# Minibinder design against an unannotated Lentimonas protein

The target is an unannotated protein, or possibly one domain of it, from an unclassified Lentimonas.

Target sequence: MILEPGETIFVASRRNFESDQRRHFVGTVERCTETTVRAIGYVFMMNLNKRFEKKPEKRTQIFSLIDSRIIINVLPSGASLDHIEYISQANRLYLCDGQDFIYDINEFRTG

Starting binder: NYFQLEYYFDKNGKLVFEYNVDRASKRRFLEFLRNDVFTDEGIREFARRYAEEVGRSEEELVREFRRKAEEVIREIEEEL

Computed backbone of the complex, before any changes:
């Protein structure tokens, strides 16, 4: 996988156990190498009611790209990162920024 | 082979470091942190980026980041 600075990415980790808490990260790539990436964005974490909750703090994440448990999707550009939210419409999960950016992430609802 | 470092400022303006690393990746993670993240250049870049945003001096942020970085390194080393 080749990532470039400025790209918006969605990151999920494959769970080892059903009890592991689901966690997504949506951010913008700031810097990357062939094996690592640094991105700035927001964490969404599944709560006890089976709904994703956006953590309020903007976070810098630095992680390994050579980990088979990480799923990375490059999203269309143009999202307002500070305003991203998850919304549910017609029983599907979407990532949106309150403006023109809408991306279907329903396939990751259980991941 | 999994490692991750995450940092942010909490609601009180304090720097928080969180990390996850599996046992097989600890040495690689330490090398990465020392050589690519916790460098003088990396720490000063962090301080310049956040000083105005969080209302703190660059020198204060450099000291806090260094202290947190040293704690992370010691914690991982103690687990080896």
């Amino acid at each position: 996988m080749i990532l470039e600075p400025g790209e918006t990415i969605f990151v999920a980790s494959r769970r080892n156990f059903e009890s592991d808490q689901r966690r997504h990260f949506v951010g913008t790539v700031e810097r990357c190498t062939e094996t690592t990436v640094r991105a700035i964005g927001y964490v969404f974490m599944m709560n006890l009611n089976k709904r994703f909750e956006k953590k309020p703090e903007k976070r810098t994440q630095i992680f390994s790209l050579i980990d088979s448990r990480i799923i990375i999707n490059v999203l269309p550009s143009g999202a307002s990162l500070d305003h991203i939210e998850y919304i549910s419409q017609a029983n599907r999960l979407y990532l949106c920024d309150g403006q023109d950016f809408i991306y279907d992430i329903n396939e990751f609802r259980t991941g | 082979n999994y490692f991750q470092l995450e940092y942010y400022f909490d609601k009180n303006g304090k720097l928080v470091f969180e990390y996850n690393v599996d046992r097989a990746s600890k040495r690689r993670f330490l090398e990465f942190l020392r050589n690519d993240v916790f460098t003088d250049e990396g720490i000063r870049e962090f301080a310049r980026r956040y000083a105005e945003e969080v209302g703190r001096s660059e020198e204060e942020l450099v000291r806090e980041f260094r202290r947190k970085a040293e704690e992370v390194i010691r914690e991982i080393e103690e687990e080896l």

All structures and binding effects here are computed rather than measured, and may be mistaken.

## Mutant 1

If the binder is edited by Phe3Tyr and Phe32Val, it is predicted to bind more strongly. On strand 1, Tyr3 keeps its backbone pairing with target Ser64 and adds hydrogen bonds to Thr36 and the Thr35 backbone. On helix 1, Val32 still touches target Thr36 but releases Ile62. The added hydroxyl plausibly suits this polar patch, though neither mutation is tested alone. This mutant becomes the parent.

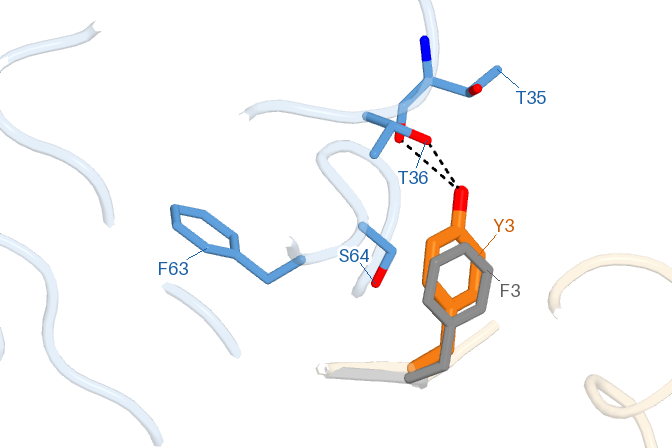
Phe3Tyr beside target Thr35, Thr36, Phe63 and Ser64, with the old side chain gray, the new one orange and target residues blue. Only one of the repeated predictions is pictured each time, with dashes for its possible hydrogen bonds; the text goes by what most predictions agree on, which may be fewer bonds.

## Mutant 2

Once Asn1Tyr and Arg28Ile are in the sequence, predicted affinity is about unchanged. The binder's first residue keeps its backbone hydrogen bond to target Ser64 and still rests against Ile66. On helix 1, Arg28 only grazes target Ile66, so Ile28 has little to lose. The parent stays.

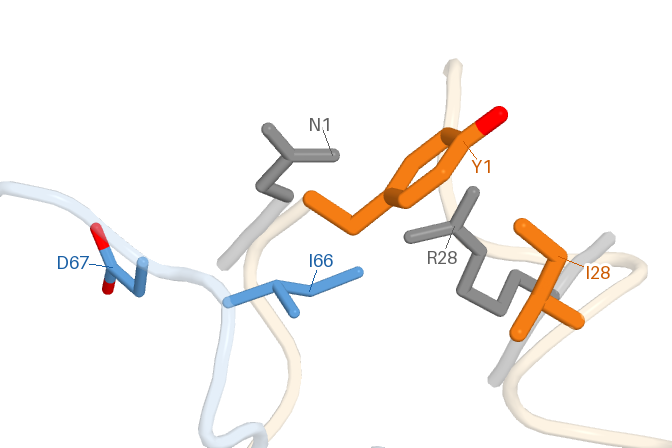
Asn1Tyr and Arg28Ile near target Ile66 and Asp67.

## Mutant 3

In this model, Tyr8Gln and Glu41Gln appear to leave the binder worse at binding. On strand 1, Gln8 still lies against target Glu57 and Arg59, but without a broad ring to cover them. On helix 2, neutral Gln41 loses the salt bridge to target Arg31. Either could be responsible, and neither is kept.

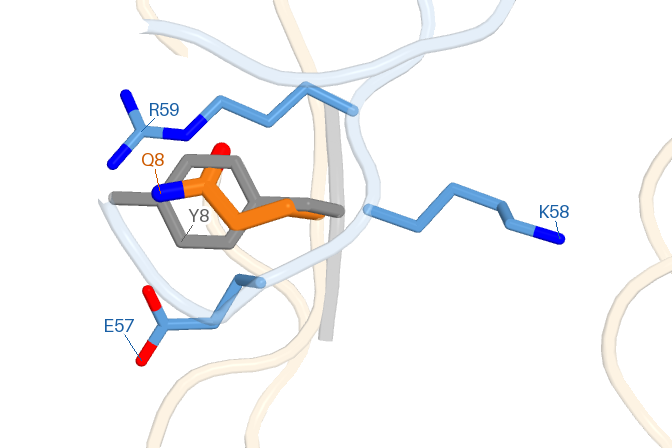
Tyr8Gln beside target Glu57, Lys58 and Arg59.

## Mutant 4

With Leu5Asn and Arg49Tyr, the binder is expected to bind far less strongly. Strand 1's Asn5 keeps the pairing with target Ile62 and even adds a hydrogen bond, but sets a polar amide against a hydrophobic side chain, probably a poor trade. On helix 2, Tyr49 still contacts target Ile40 but forfeits the Glu30 salt bridge. Both are dropped.

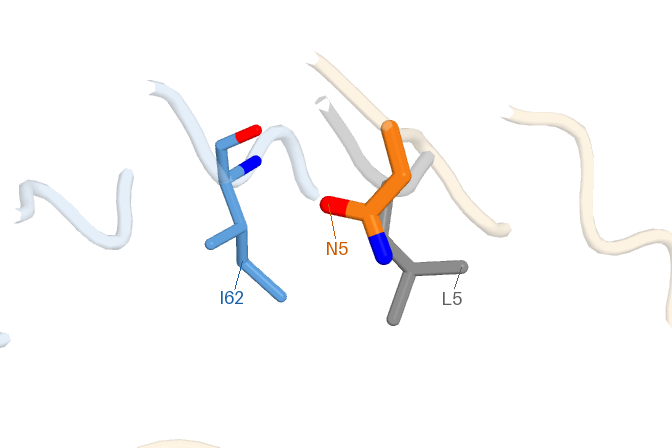
Leu5Asn beside target Ile62.

## Mutant 5

Once Tyr8Gln and Glu53Gln are in place, computed affinity is far lower. Binder residue 53, on helix 2, has no stable target contact before or after, while Gln8 keeps the same neighbors as tyrosine. A second decline with Gln8 suggests that the ring matters, although the contacts do not explain the larger drop. The parent stays.

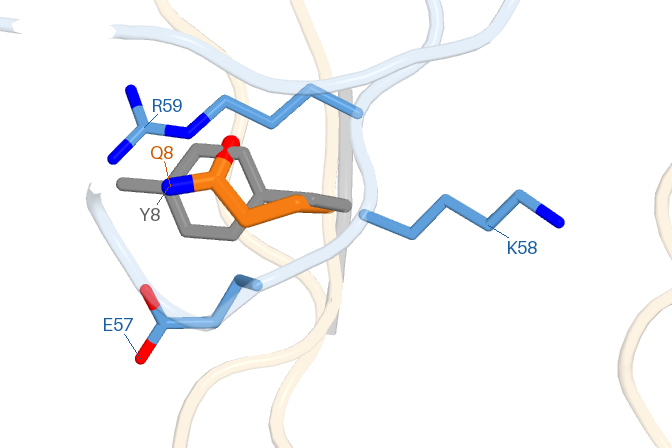
Tyr8Gln with target Glu57, Lys58 and Arg59.

## Mutant 6

In this model, Glu6Met and Tyr50Thr appear to make binding far worse. In the parent, strand 1's Glu6 forms salt bridges with target Arg23 and Arg59, and helix 2's Tyr50 hydrogen-bonds to target Thr60. Methionine carries no charge, and threonine has much less reach. The mutant has no reliable docking position, so its contacts are unknown, and it is discarded.

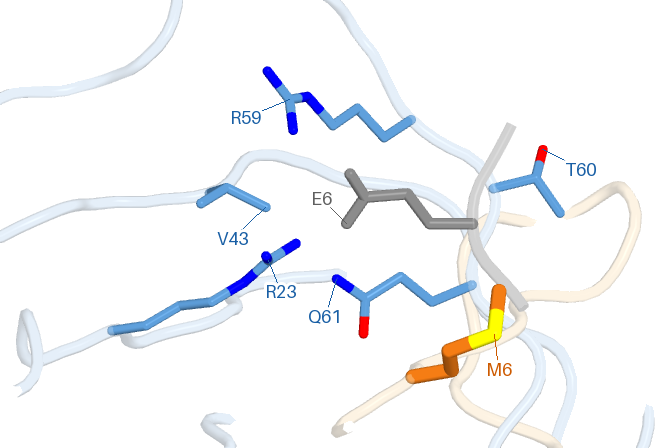
Glu6Met, laid onto the parent's pose, near target Arg23, Arg59 and Gln61.

## Mutant 7

If edited by Tyr7Glu and Arg49Gly, the binder is predicted to bind about as strongly. On strand 1, Glu7 keeps its backbone pairing with target Thr60 but loses tyrosine's packing there and on Ile62. Gly49 gives up target Glu30 and Ile40. A new salt bridge from binder Glu53 to target Lys58 may compensate. The parent stays.

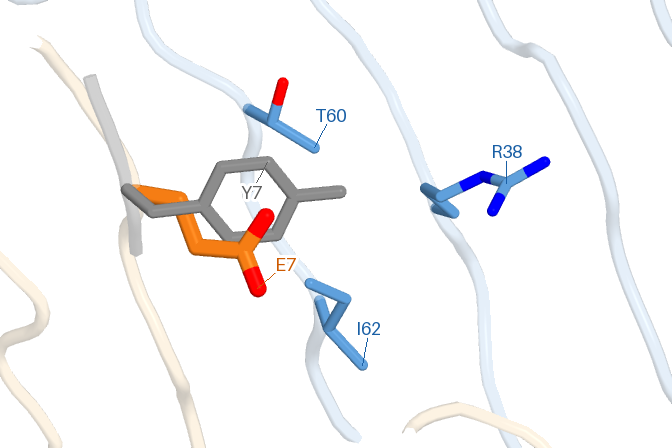
Tyr7Glu near target Arg38, Thr60 and Ile62.

## Mutant 8

Once Asp36Phe and Phe46Tyr are introduced, predicted affinity is higher. On helix 1, Asp36 only brushes the target, whereas Phe36 lies across target Arg31, Cys32, Thr33, Thr36 and Arg38, and its backbone hydrogen-bonds to Arg38. On helix 2, Tyr46 just reaches target Thr60. The broader contact may help, but the mutations' shares cannot be separated. This is the new parent.

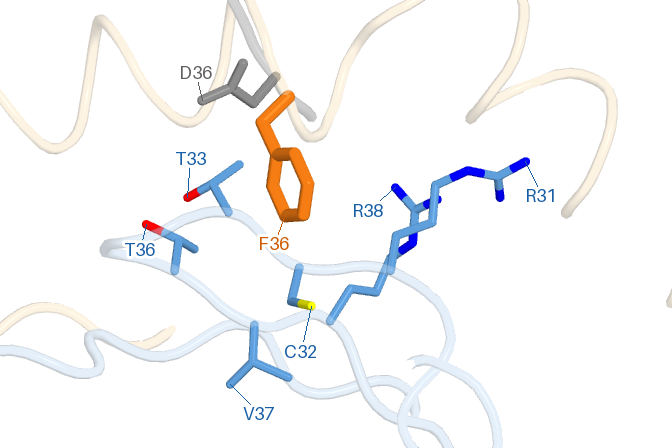
Asp36Phe among target Arg31, Cys32, Thr33, Thr36 and Arg38.

## Mutant 9

In this model, Leu5Gln and Val32Leu appear to leave a far weaker binder. Gln5 still pairs with target Ile62, but Leu32 loses target Thr36. The binder shifts, and its Tyr3 loses the hydrogen bonds to target Thr35 and Thr36. As in mutant 4, an amide beside Ile62 is a likely liability. Neither mutation is kept.

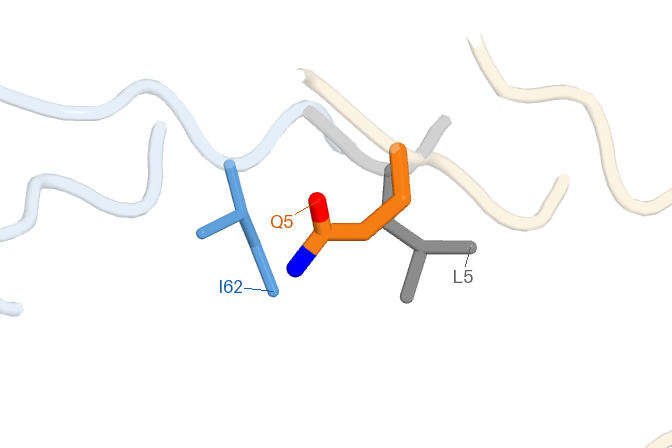
Leu5Gln beside target Ile62.

## Mutant 10

With Glu6Arg and Tyr7Trp, the binder is expected to bind far less strongly. Arg6 replaces the salt bridges to target Arg23 and Arg59 with like charges at close range. Trp7 adds a hydrogen bond to target Thr60 and packing on Ile62, but lost attraction and new repulsion probably outweigh these gains. The parent stays.

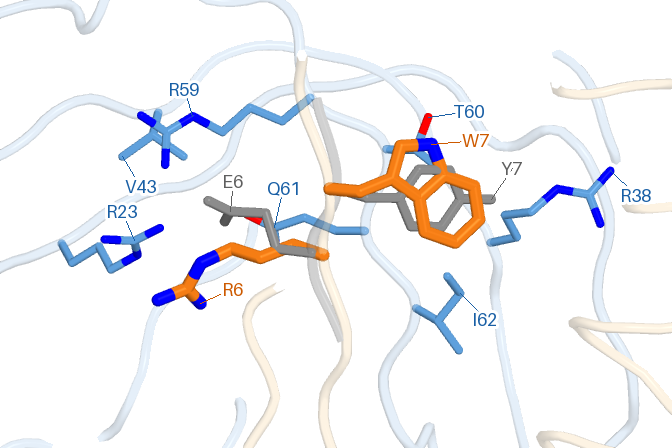
Glu6Arg and Tyr7Trp near target Arg23, Arg59, Thr60 and Ile62.

## Mutant 11

Once Tyr7Met and Asp22Ser are in the sequence, computed affinity is higher. Met7 preserves the pairing and packing with target Thr60, while Ser22, in a binder loop, gives up a salt bridge to target Arg69. The gain may be indirect: target Arg38 releases the binder's Phe36 backbone and engages its Glu45 and Tyr46. Both mutations are carried forward.

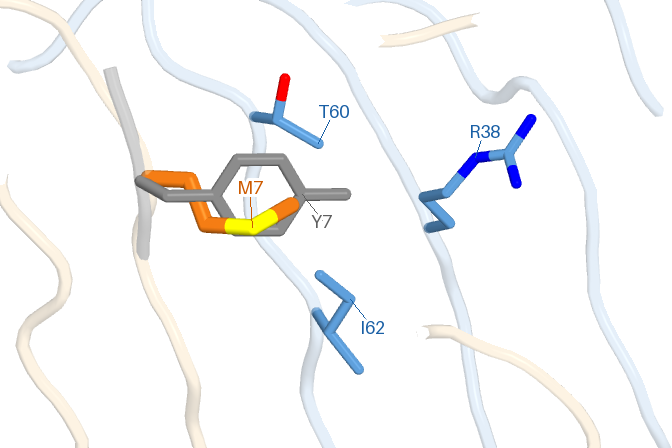
Tyr7Met near target Arg38, Thr60 and Ile62.

## Mutant 12

In this model, Glu6Asp and Phe36Glu appear to leave binding about the same. The shorter Asp6 still reaches target Arg23 and Arg59, suggesting that charge matters more than length. Glu36 trades the ring's broad packing for a backbone hydrogen bond to target Arg38, so Phe36 seems dispensable in this combination. The parent stays.

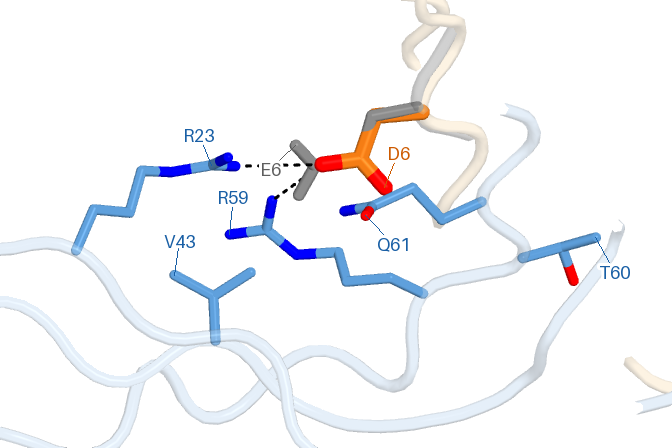
Glu6Asp near target Arg23, Arg59 and Gln61.

## Mutant 13

If edited by Met7Gln and Tyr8Glu, the binder is predicted to bind far less strongly. The mutations replace side chains that rest on target Thr60, Glu57 and Arg59, and no dependable complex emerges. Losing the Tyr8 ring again is a plausible cause, as is bringing a negative charge near target Glu57, but Gln7 may contribute. Both are dropped.

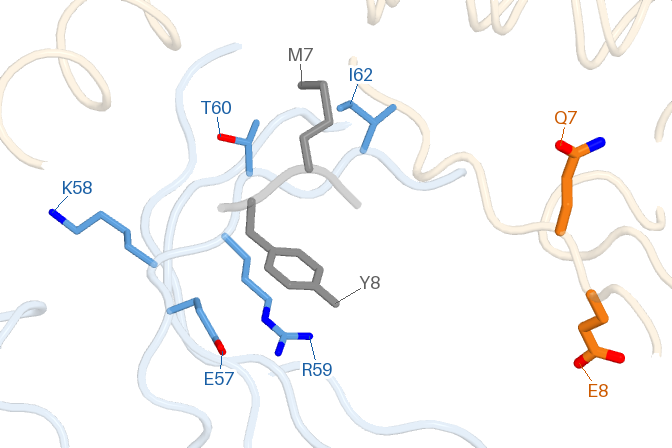
Met7Gln and Tyr8Glu, laid onto the parent's pose, near target Glu57, Arg59 and Thr60.

## Mutant 14

Once Glu41Gln and Arg49Leu are in place, predicted affinity is about unchanged. Binder residue 41 only skims target Arg31 in either form. Leu49 keeps target Ile40 and loses the bonds to Glu30 and Thr60, but also removes a positive charge near Arg38. That relief, and a new salt bridge from binder Glu45 to target Arg31, may balance the losses. The parent stays.

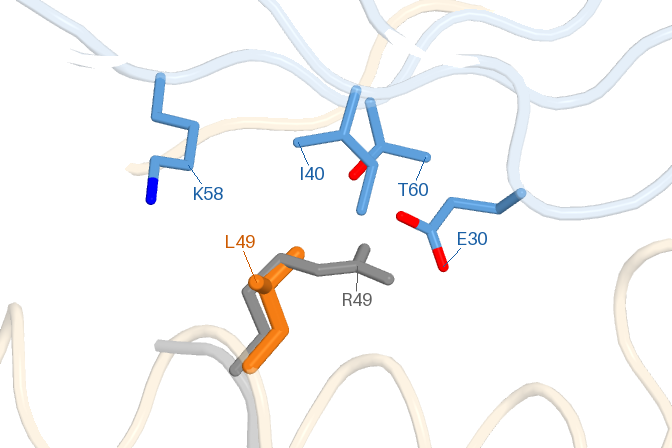
Arg49Leu near target Glu30, Ile40, Lys58 and Thr60.

## Mutant 15

In this model, Asn1Lys and Met7Gln appear to make binding far worse. The parent's Asn1 hardly touches target Asp67, while its Met7 sits against target Thr60. The mutant cannot be placed with confidence. Gln7, shared with mutant 13, is the likelier cause, yet polarity alone cannot explain it, since mutant 7 tolerates glutamate there. Neither mutation is kept.

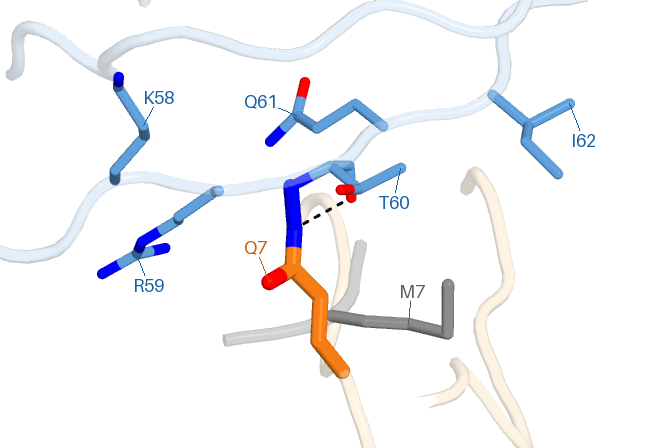
Met7Gln near target Arg59, Thr60 and Ile62.

## Mutant 16

With Gln4Asp and Arg28Tyr, the binder is expected to bind about as strongly. On strand 1, Asp4 exchanges a hydrogen bond to target Gln61 for Phe63 packing and an Arg69 salt bridge, but approaches the like-charged Asp67. Tyr28 gains a hydrogen bond to target Thr35, while binder Tyr2 and Tyr3 lose some packing. These changes seem to cancel, and the parent stays.

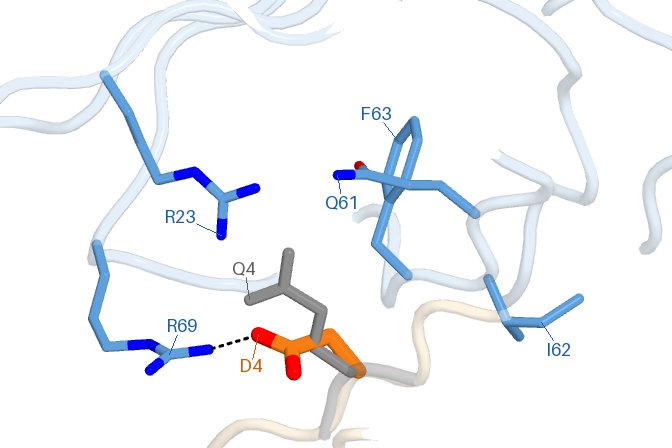
Gln4Asp near target Gln61, Phe63 and Arg69.

## The resulting design

Mutant 11 is the best overall, carrying Phe3Tyr, Tyr7Met, Asp22Ser, Phe32Val, Asp36Phe and Phe46Tyr. It is predicted to bind far better than the starting binder, with a confidently modelled interface.

Final binder: NYYQLEMYFDKNGKLVFEYNVSRASKRRFLEVLRNFVFTDEGIREYARRYAEEVGRSEEELVREFRRKAEEVIREIEEEL

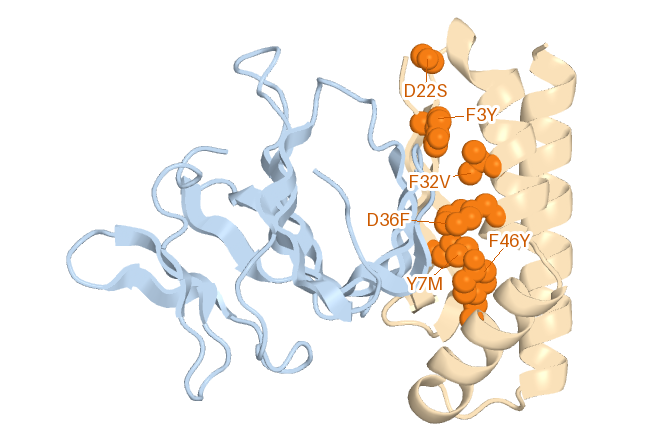
The final complex, with the target pale blue, the binder pale orange and side chains that differ from the start as orange spheres.

## What the target wants

The predictions favor a binder strand whose residues 3, 5 and 7 pair through the backbone with target Ser64, Ile62 and Thr60. Along it, they favor tyrosine at 3 for the Thr35 and Thr36 patch, hydrophobic leucine at 5 against Ile62, an acid at 6 for Arg23 and Arg59, methionine at 7, and tyrosine at 8 over Glu57 and Arg59.

On the binder's helices, the best design uses Val32 against target Thr36, and Phe36, Glu45 and Tyr46 around target Arg38, while Tyr50 hydrogen-bonds to target Thr60. Binder positions 4, 28, 36 and 49 appear to allow alternatives.

The predictions argue against amides at binder position 5, a neutral or positive residue at 6, glutamine at 7, and removing the ring at 8. Because every mutant pairs two mutations, each of these preferences remains an inference.